# Side-chain changes in a minibinder against an ascorbate-specific EIIA protein

The target was the EIIA component of an ascorbate-specific phosphotransferase system from Chloroflexota.

Target sequence: MMLRDLLTKDTILLNVKARDWENVTDIAGKMLLDTDAIEPHYIEAMKDTIRQLGPYVVIAPGIALLHSRPVNDVKRICMSLVTLDPPIKFGHPNNDPVKIVVALGGVDENSHMDALMEIANILSEEENITKIIAATTVEDIFILFQG

The site combined a hydrophobic helical face (M113, L116, M117, A120, L123) with the stretch from L53 to P61 and a polar region around H67, R69 and H112. The starting binder, a helical protein of 76 residues, laid helix 2 across this surface, flanked by helices 1 and 3.

Starting binder: MKATIKKLKKMWERAEKKGTAGPALARIILLDLLIENPEAPKEEVHEYNDRVIEARDAGDQERIKEIMDEFFERYS

The two are predicted to dock like this:
Amino acid sequence: MMLRDLLTKDTILLNVKARDWENVTDIAGKMLLDTDAIEPHYIEAMKDTIRQLGPYVVIAPGIALLHSRPVNDVKRICMSLVTLDPPIKFGHPNNDPVKIVVALGGVDENSHMDALMEIANILSEEENITKIIAATTVEDIFILFQG
Amino acid sequence: MKATIKKLKKMWERAEKKGTAGPALARIILLDLLIENPEAPKEEVHEYNDRVIEARDAGDQERIKEIMDEFFERYS
Repeated sequence: MMLRDLLTKDTILLNVKARDWENVTDIAGKMLLDTDAIEPHYIEAMKDTIRQLGPYVVIAPGIALLHSRPVNDVKRICMSLVTLDPPIKFGHPNNDPVKIVVALGGVDENSHMDALMEIANILSEEENITKIIAATTVEDIFILFQG
Repeated sequence: MKATIKKLKKMWERAEKKGTAGPALARIILLDLLIENPEAPKEEVHEYNDRVIEARDAGDQERIKEIMDEFFERYS
């Protein structure tokens, strides 16, 4: 499954001014909620994960991955992408501040694992990260995932 | 926790076959373990995470594989 199939113009928001990591989580999760992909409780589940794991959600310099266990709160496999300007601190000693936030919702073990693989594939190339940070339009994001 | 490790190991092996098993996937695997298993030893997993970051910064792909092989062996 290509990342393009998970991200749409309705789940990408660029150069967002957020107050803090809780506000970022609300923004990223609200896009999933507005497309009817999740129940409201999933946003709280992602926040609880951040409270429990803190800096470990920041998986690479400037990049946070927000997800929680694939439970009944997710109606279908979904993903949102938020870029932040200014960047936001999530609490990681070396990877803060965060510029890219990916929120992921999975409905079962297989779709969950497939989505994680897709995210890892994109993040395996530093050029992709640079282009995401520099993106000013949704099309800039789509071009990256088309090849 | 053991069931999660088996699934994550399969994920890693699939990525190795495809040539995409790198530091990003390693970090995501370690994060997913903690998410799926809240009682997992966070400090020990954090140490593996730090070692992956160090290997990534050194450009040492063989070291990434060694770290992940050790991780999977320890928690299997």

All structures and binding effects described here came from computation rather than measurement. Each variant was compared with its parent, the best design up to that point.

## The body of helix 2

The effect of R27M on predicted binding was favorable. The binder's arginine had hydrogen-bonded to the backbone of target V58 and I59. Methionine gave up that bonding but still packed on I59, while binder I53 gained contact with target N94. An uncharged side chain probably cost less to bury beside I59. The mutation was carried forward.

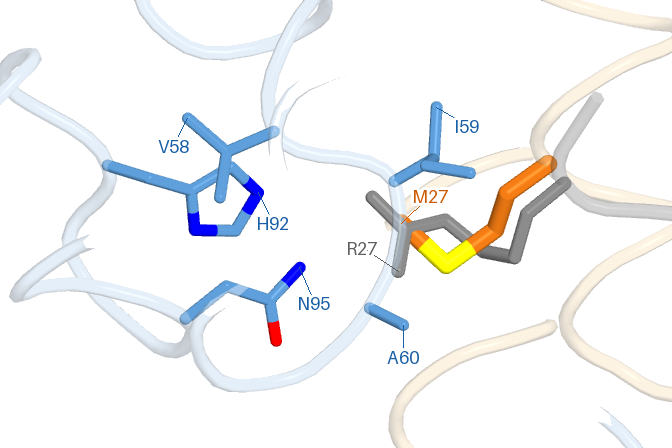
R27M near target V58, I59 and A60, with the old side chain in gray, the new one in orange and target residues in blue. Throughout, dashed lines are the polar contacts of just the one model drawn; only those that persist from model to model count as bonds in the text.

D32E was likely a wash. Like aspartate, glutamate hydrogen-bonded to target H67 and H112 and packed on L116, so the longer acid apparently fitted without adding anything. The parent kept D32.

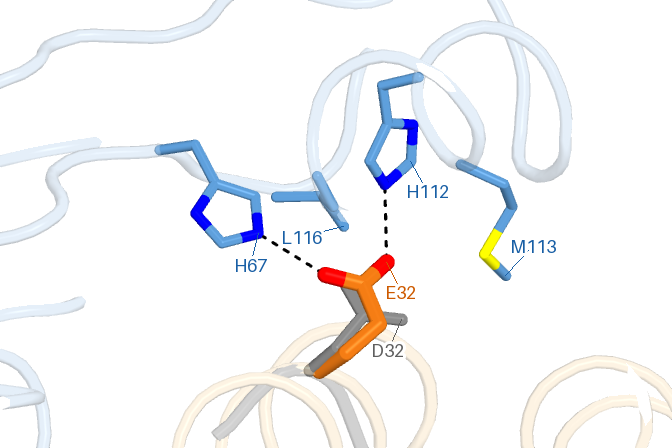
D32E beside target H67, H112 and L116.

Carrying D32Q/H46M/I53N, the binder was predicted to bind like the parent. Glutamine kept the hydrogen bond to target H67, lost that to H112 and added packing on M113. In helix 3, methionine replaced histidine against target Y56, while asparagine only grazed target N94. A charge at binder position 32 seemed dispensable, although opposing effects could have cancelled. None of these mutations was retained.

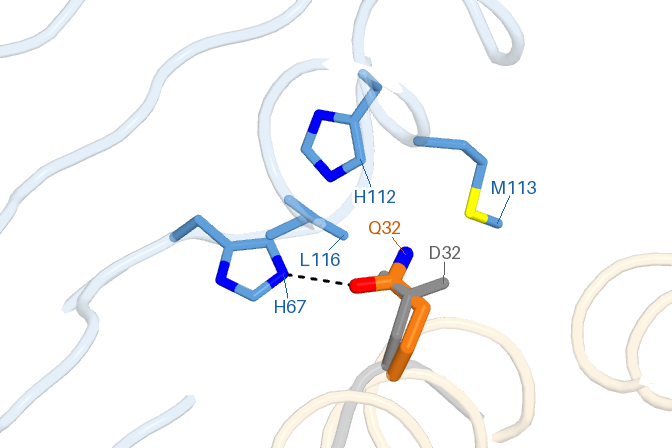
D32Q beside target H67, H112, M113 and L116.

A24I had a favorable effect on computed binding. The binder's alanine had scarcely reached target I59 and L123, whereas isoleucine packed against A60, A120 and L123. The larger side chain probably filled a vacant hydrophobic space, and R27M/A24I became the parent.

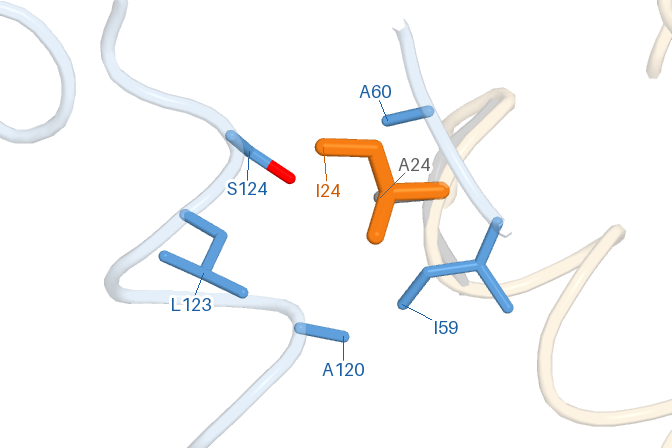
A24I among target I59, A60, A120 and L123.

## The C-terminus and the far end of helix 2

S76A was predicted to make little difference. Neither serine nor alanine at the binder's C-terminus held a steady contact with the target, and the mutation was dropped.

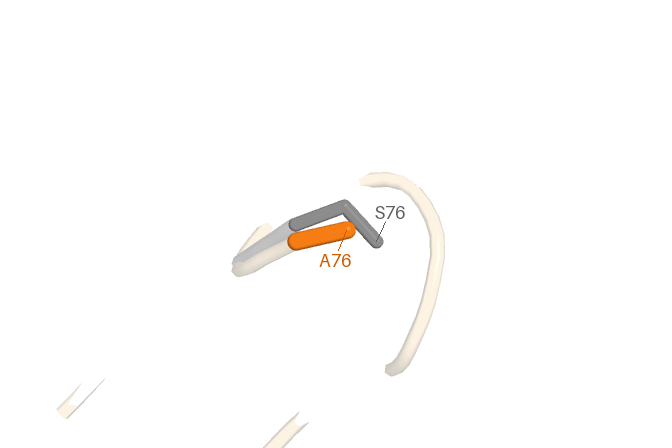
S76A, with no target residue close enough to be drawn.

With D32E/I35G/I53T, the binder was expected to bind worse than the parent. E32 and T53 preserved the contacts of the residues they replaced, but glycine lost the packing of binder I35 on target T49, H67, S68 and R69. Glycine also tends to destabilize helices, making I35G the most plausible cause, though it was not tested alone.

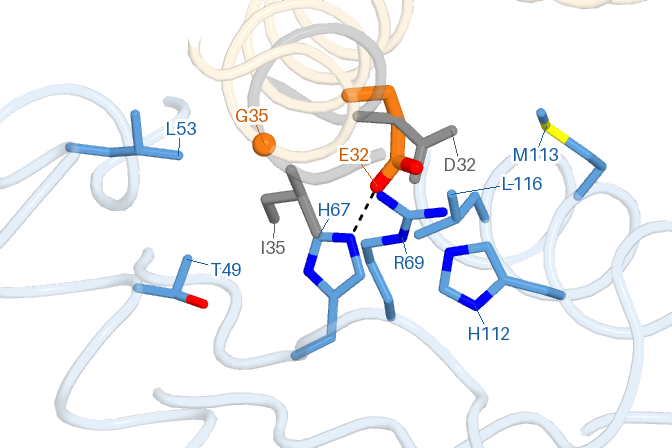
D32E and I35G near target T49, H67, R69 and H112.

The modelled effect of I35L was detrimental. Leucine still met target H67, S68 and R69, but not T49. Other contacts shifted: binder L8 left target M113, L31 left H67 and D32 lost its hydrogen bond to H112, despite gains at target Y56 and M117. Because leucine and isoleucine are isomers, the result suggested that shape mattered here as well as hydrophobicity. I35 stayed.

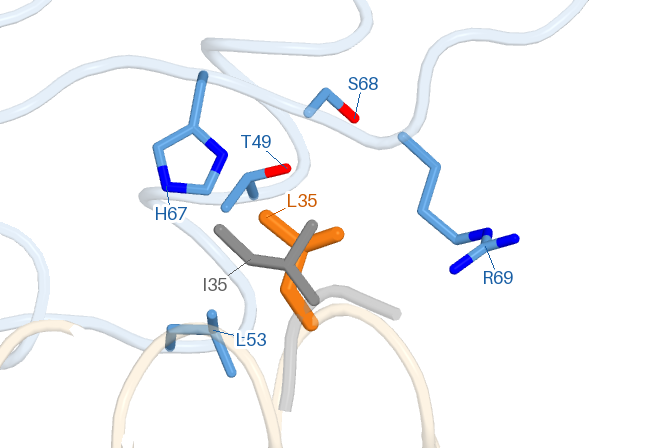
I35L beside target T49, H67, S68 and R69.

## The flanking helices and neighboring helix 2 positions

P38E/I53K/R56K was likely a large setback. Binder R56 had packed on target P61 and hydrogen-bonded to N95, whereas lysine only brushed A60 and P61. Binder K53 packed on target H92 and N94 and hydrogen-bonded to the latter, while E38, in a loop, lost the proline's faint contact with R69. Binder I24 also slipped off target A60. Losing the arginine's reach may have contributed, but the mutations could not be separated, and all were discarded.

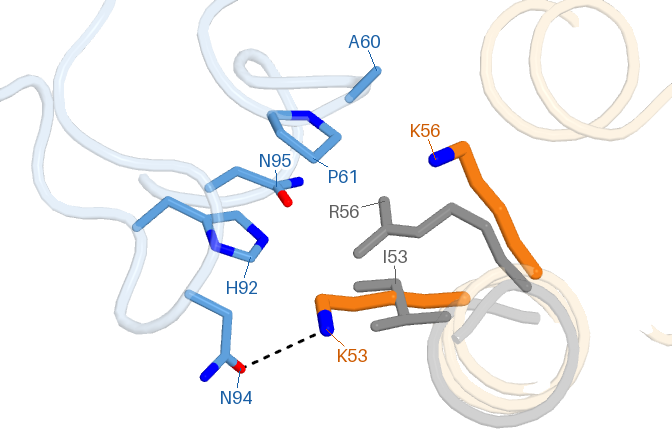
I53K and R56K near target P61, H92, N94 and N95.

Carrying L25H, the binder matched the parent in predicted binding. Histidine kept the leucine's packing on target A120 and added a hydrogen bond to N121, while binder R14 lost its packing on M117. The position seemed to tolerate a polar residue without benefiting, and L25 was kept.

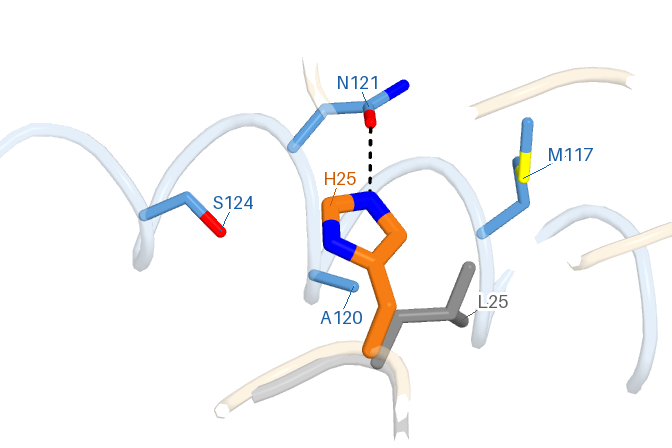
L25H near target M117, A120 and N121.

The computed effect of R14Y was neutral. In helix 1, arginine had formed a salt bridge with target D114 and packed on M117, which tyrosine hardly touched. Binder E36 gained a hydrogen bond to target H112. Either this compensated or the salt bridge contributed little, and the parent was unchanged.

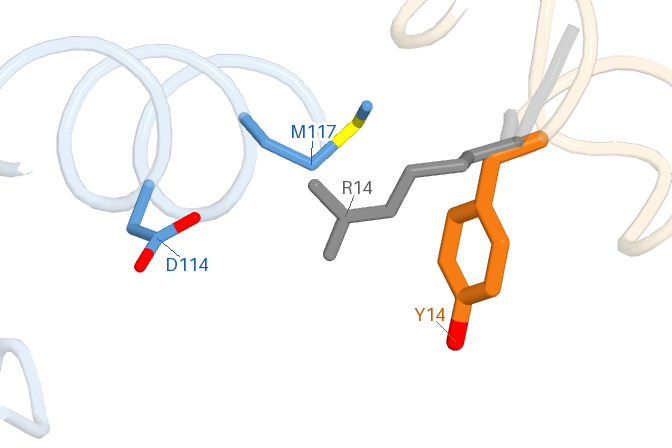
R14Y beside target D114 and M117.

I28S/D50N/R56Y was predicted to be a major setback. Binder I28 had nestled among target I59, L65, L116 and A120, but serine reached only L116. Binder position 50 remained marginal to target Y56. The new tyrosine kept the arginine's packing on target P61 and hydrogen-bonded to E126 instead of N95. A small polar residue in the hydrophobic center was a plausible cause, though the loss of R56 could also have mattered. The variant was rejected.

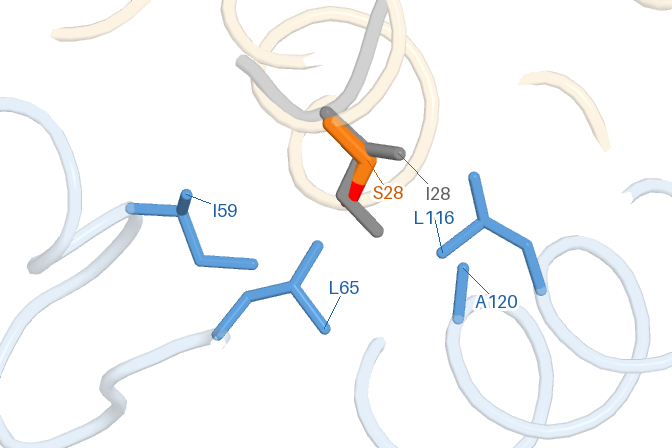
I28S among target I59, L65, L116 and A120.

With A15V, the binder was expected to bind much like the parent. Valine in helix 1 packed on target M117, which alanine had only skimmed. Binder M11 and R14 already lay against that methionine, perhaps leaving little to gain, and A15 remained.

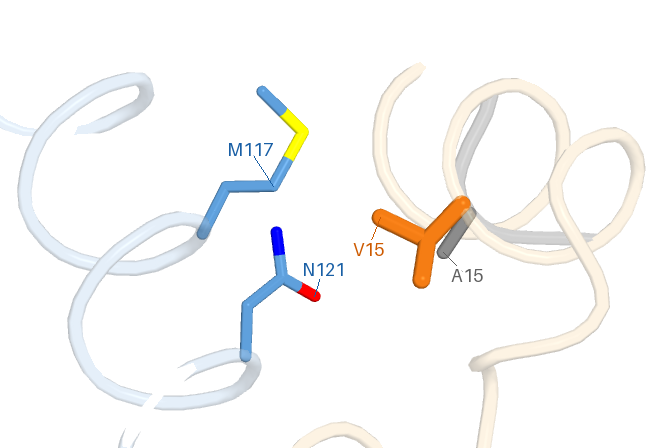
A15V beside target M117 and N121.

The effect of I24V on modelled binding was neutral. Valine kept the packing on target A120 and L123 and exchanged A60 for S124, while binder I35 lost contact with R69. A slightly smaller branched residue apparently filled the space adequately, but it did not displace I24.

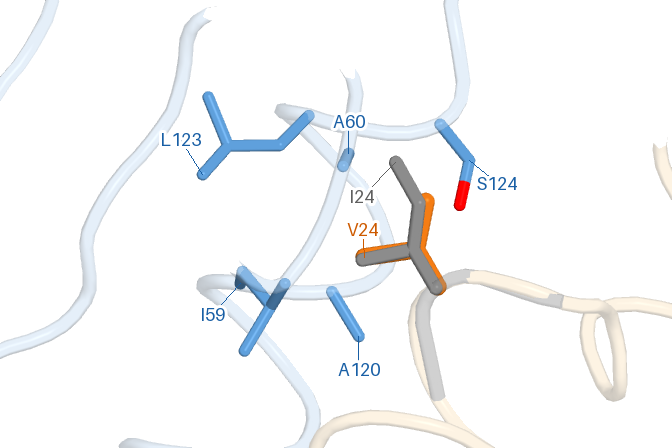
I24V among target A60, A120, L123 and S124.

K42L was likely of no consequence. Lysine and leucine alike sat at the fringe of the interface in helix 3, barely reaching target Q52 and L53, so the added hydrophobicity had little to act on. It was not adopted.

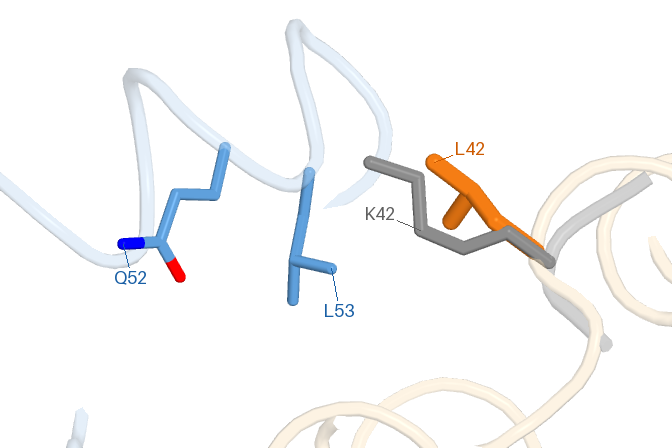
K42L near target Q52 and L53.

## Along the length of helix 2

Carrying I24A/M27Y/D32E, the binder was predicted to bind far worse than the parent. Alanine withdrew from target A60, A120 and L123. Tyrosine packed on I59 as methionine had, and glutamate kept its bonds to the target histidines but left L116. Reversing the earlier gain at binder position 24 probably explained part of the decline, while the contribution of the bulky tyrosine remained unknown. The parent stood.

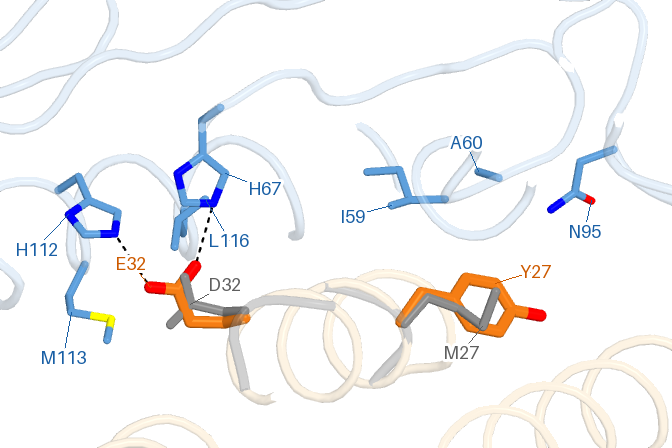
M27Y and D32E near target I59, H67, H112 and L116.

The combined effect of I24L/L31E/H46F was computed to be neutral. Binder L24 packed on target I59, A120, L123 and S124, and F46 added target L53 to the histidine's contact with Y56. Glutamate lost the packing of binder L31 on target V57 and H67, and binder D32 no longer hydrogen-bonded to H67. Gains may have masked losses, so this did not establish that position 31 tolerated a charge freely. The mutations were not kept.

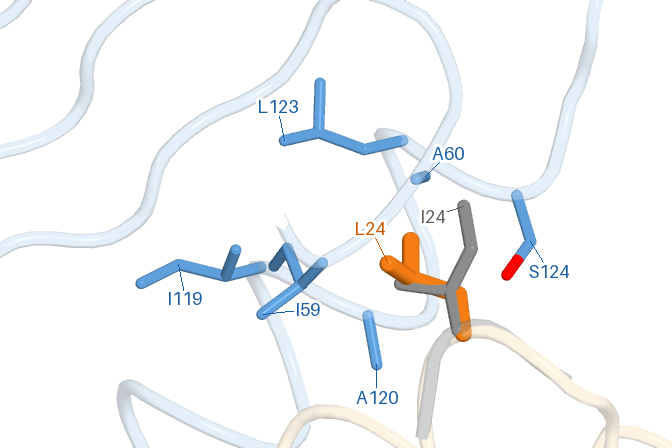
I24L among target I59, A120, L123 and S124.

E36M/K42I/F71L was likely an improvement. Binder E36 had formed a salt bridge with target R69, but in the starting design it also lay near the like-charged E109. Methionine packed on R69, E109 and H112, while binder K7 traded its salt bridge with target E109 for contact with N110. Neither I42 nor L71, in helix 4, touched the target steadily. Better packing and relief of repulsion at position 36 offered the simplest explanation, though no variant isolated it. All three mutations were carried forward.

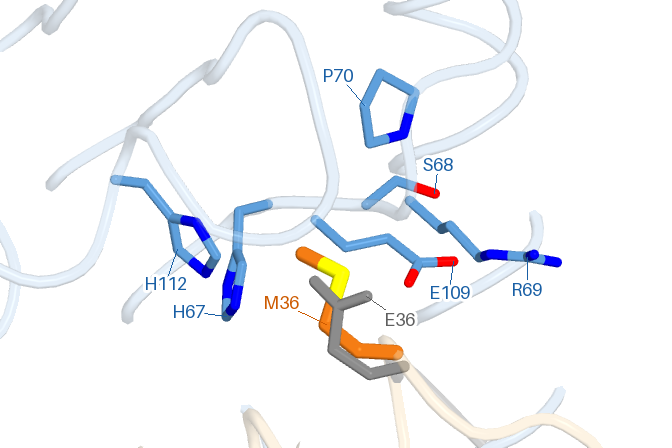
E36M beside target R69, E109 and H112.

## The assembled interface

The best design overall carried A24I/M27 in helix 2, the latter from R27M, together with E36M/K42I/F71L. It was predicted to bind far better than the starting design, with a confidently modelled interface.

Final binder: MKATIKKLKKMWERAEKKGTAGPILAMIILLDLLIMNPEAPIEEVHEYNDRVIEARDAGDQERIKEIMDELFERYS

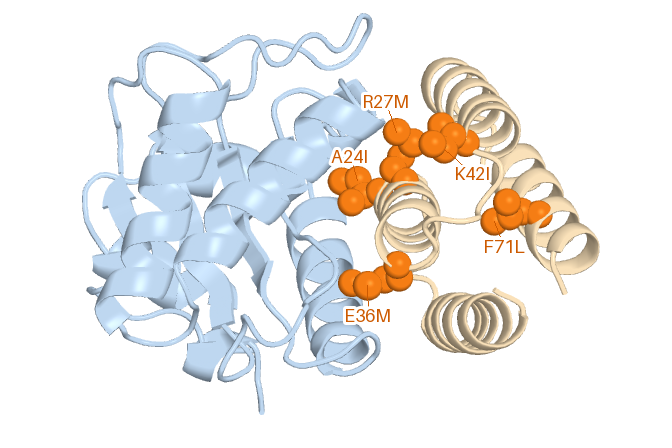
The final complex, with the target in pale blue, the binder in pale orange and side chains that differ from the start as orange spheres.

Against this target, the predictions favored a largely hydrophobic face on binder helix 2. Position 24 called for an aliphatic residue larger than alanine against target A120 and L123, and position 27 for methionine over arginine beside I59. Isoleucine was preferred to leucine at position 35, against target T49 and H67. Evidence from combined mutations also supported isoleucine at 28 in the hydrophobic center and methionine at 36 near target R69 and E109.

Among the binder's polar contacts, position 32 accepted aspartate, glutamate or, in combination, glutamine facing target H67. R56 appeared worth keeping against target P61 and N95, since both variants lacking it fared far worse, albeit with other mutations present. The substitutions tried singly at binder positions 14, 15, 25, 42 and 76 offered no predicted gain. The models chiefly argued against shrinking the side chains at 24, 28 and 35 to alanine, serine and glycine, respectively, or altering the branching at 35.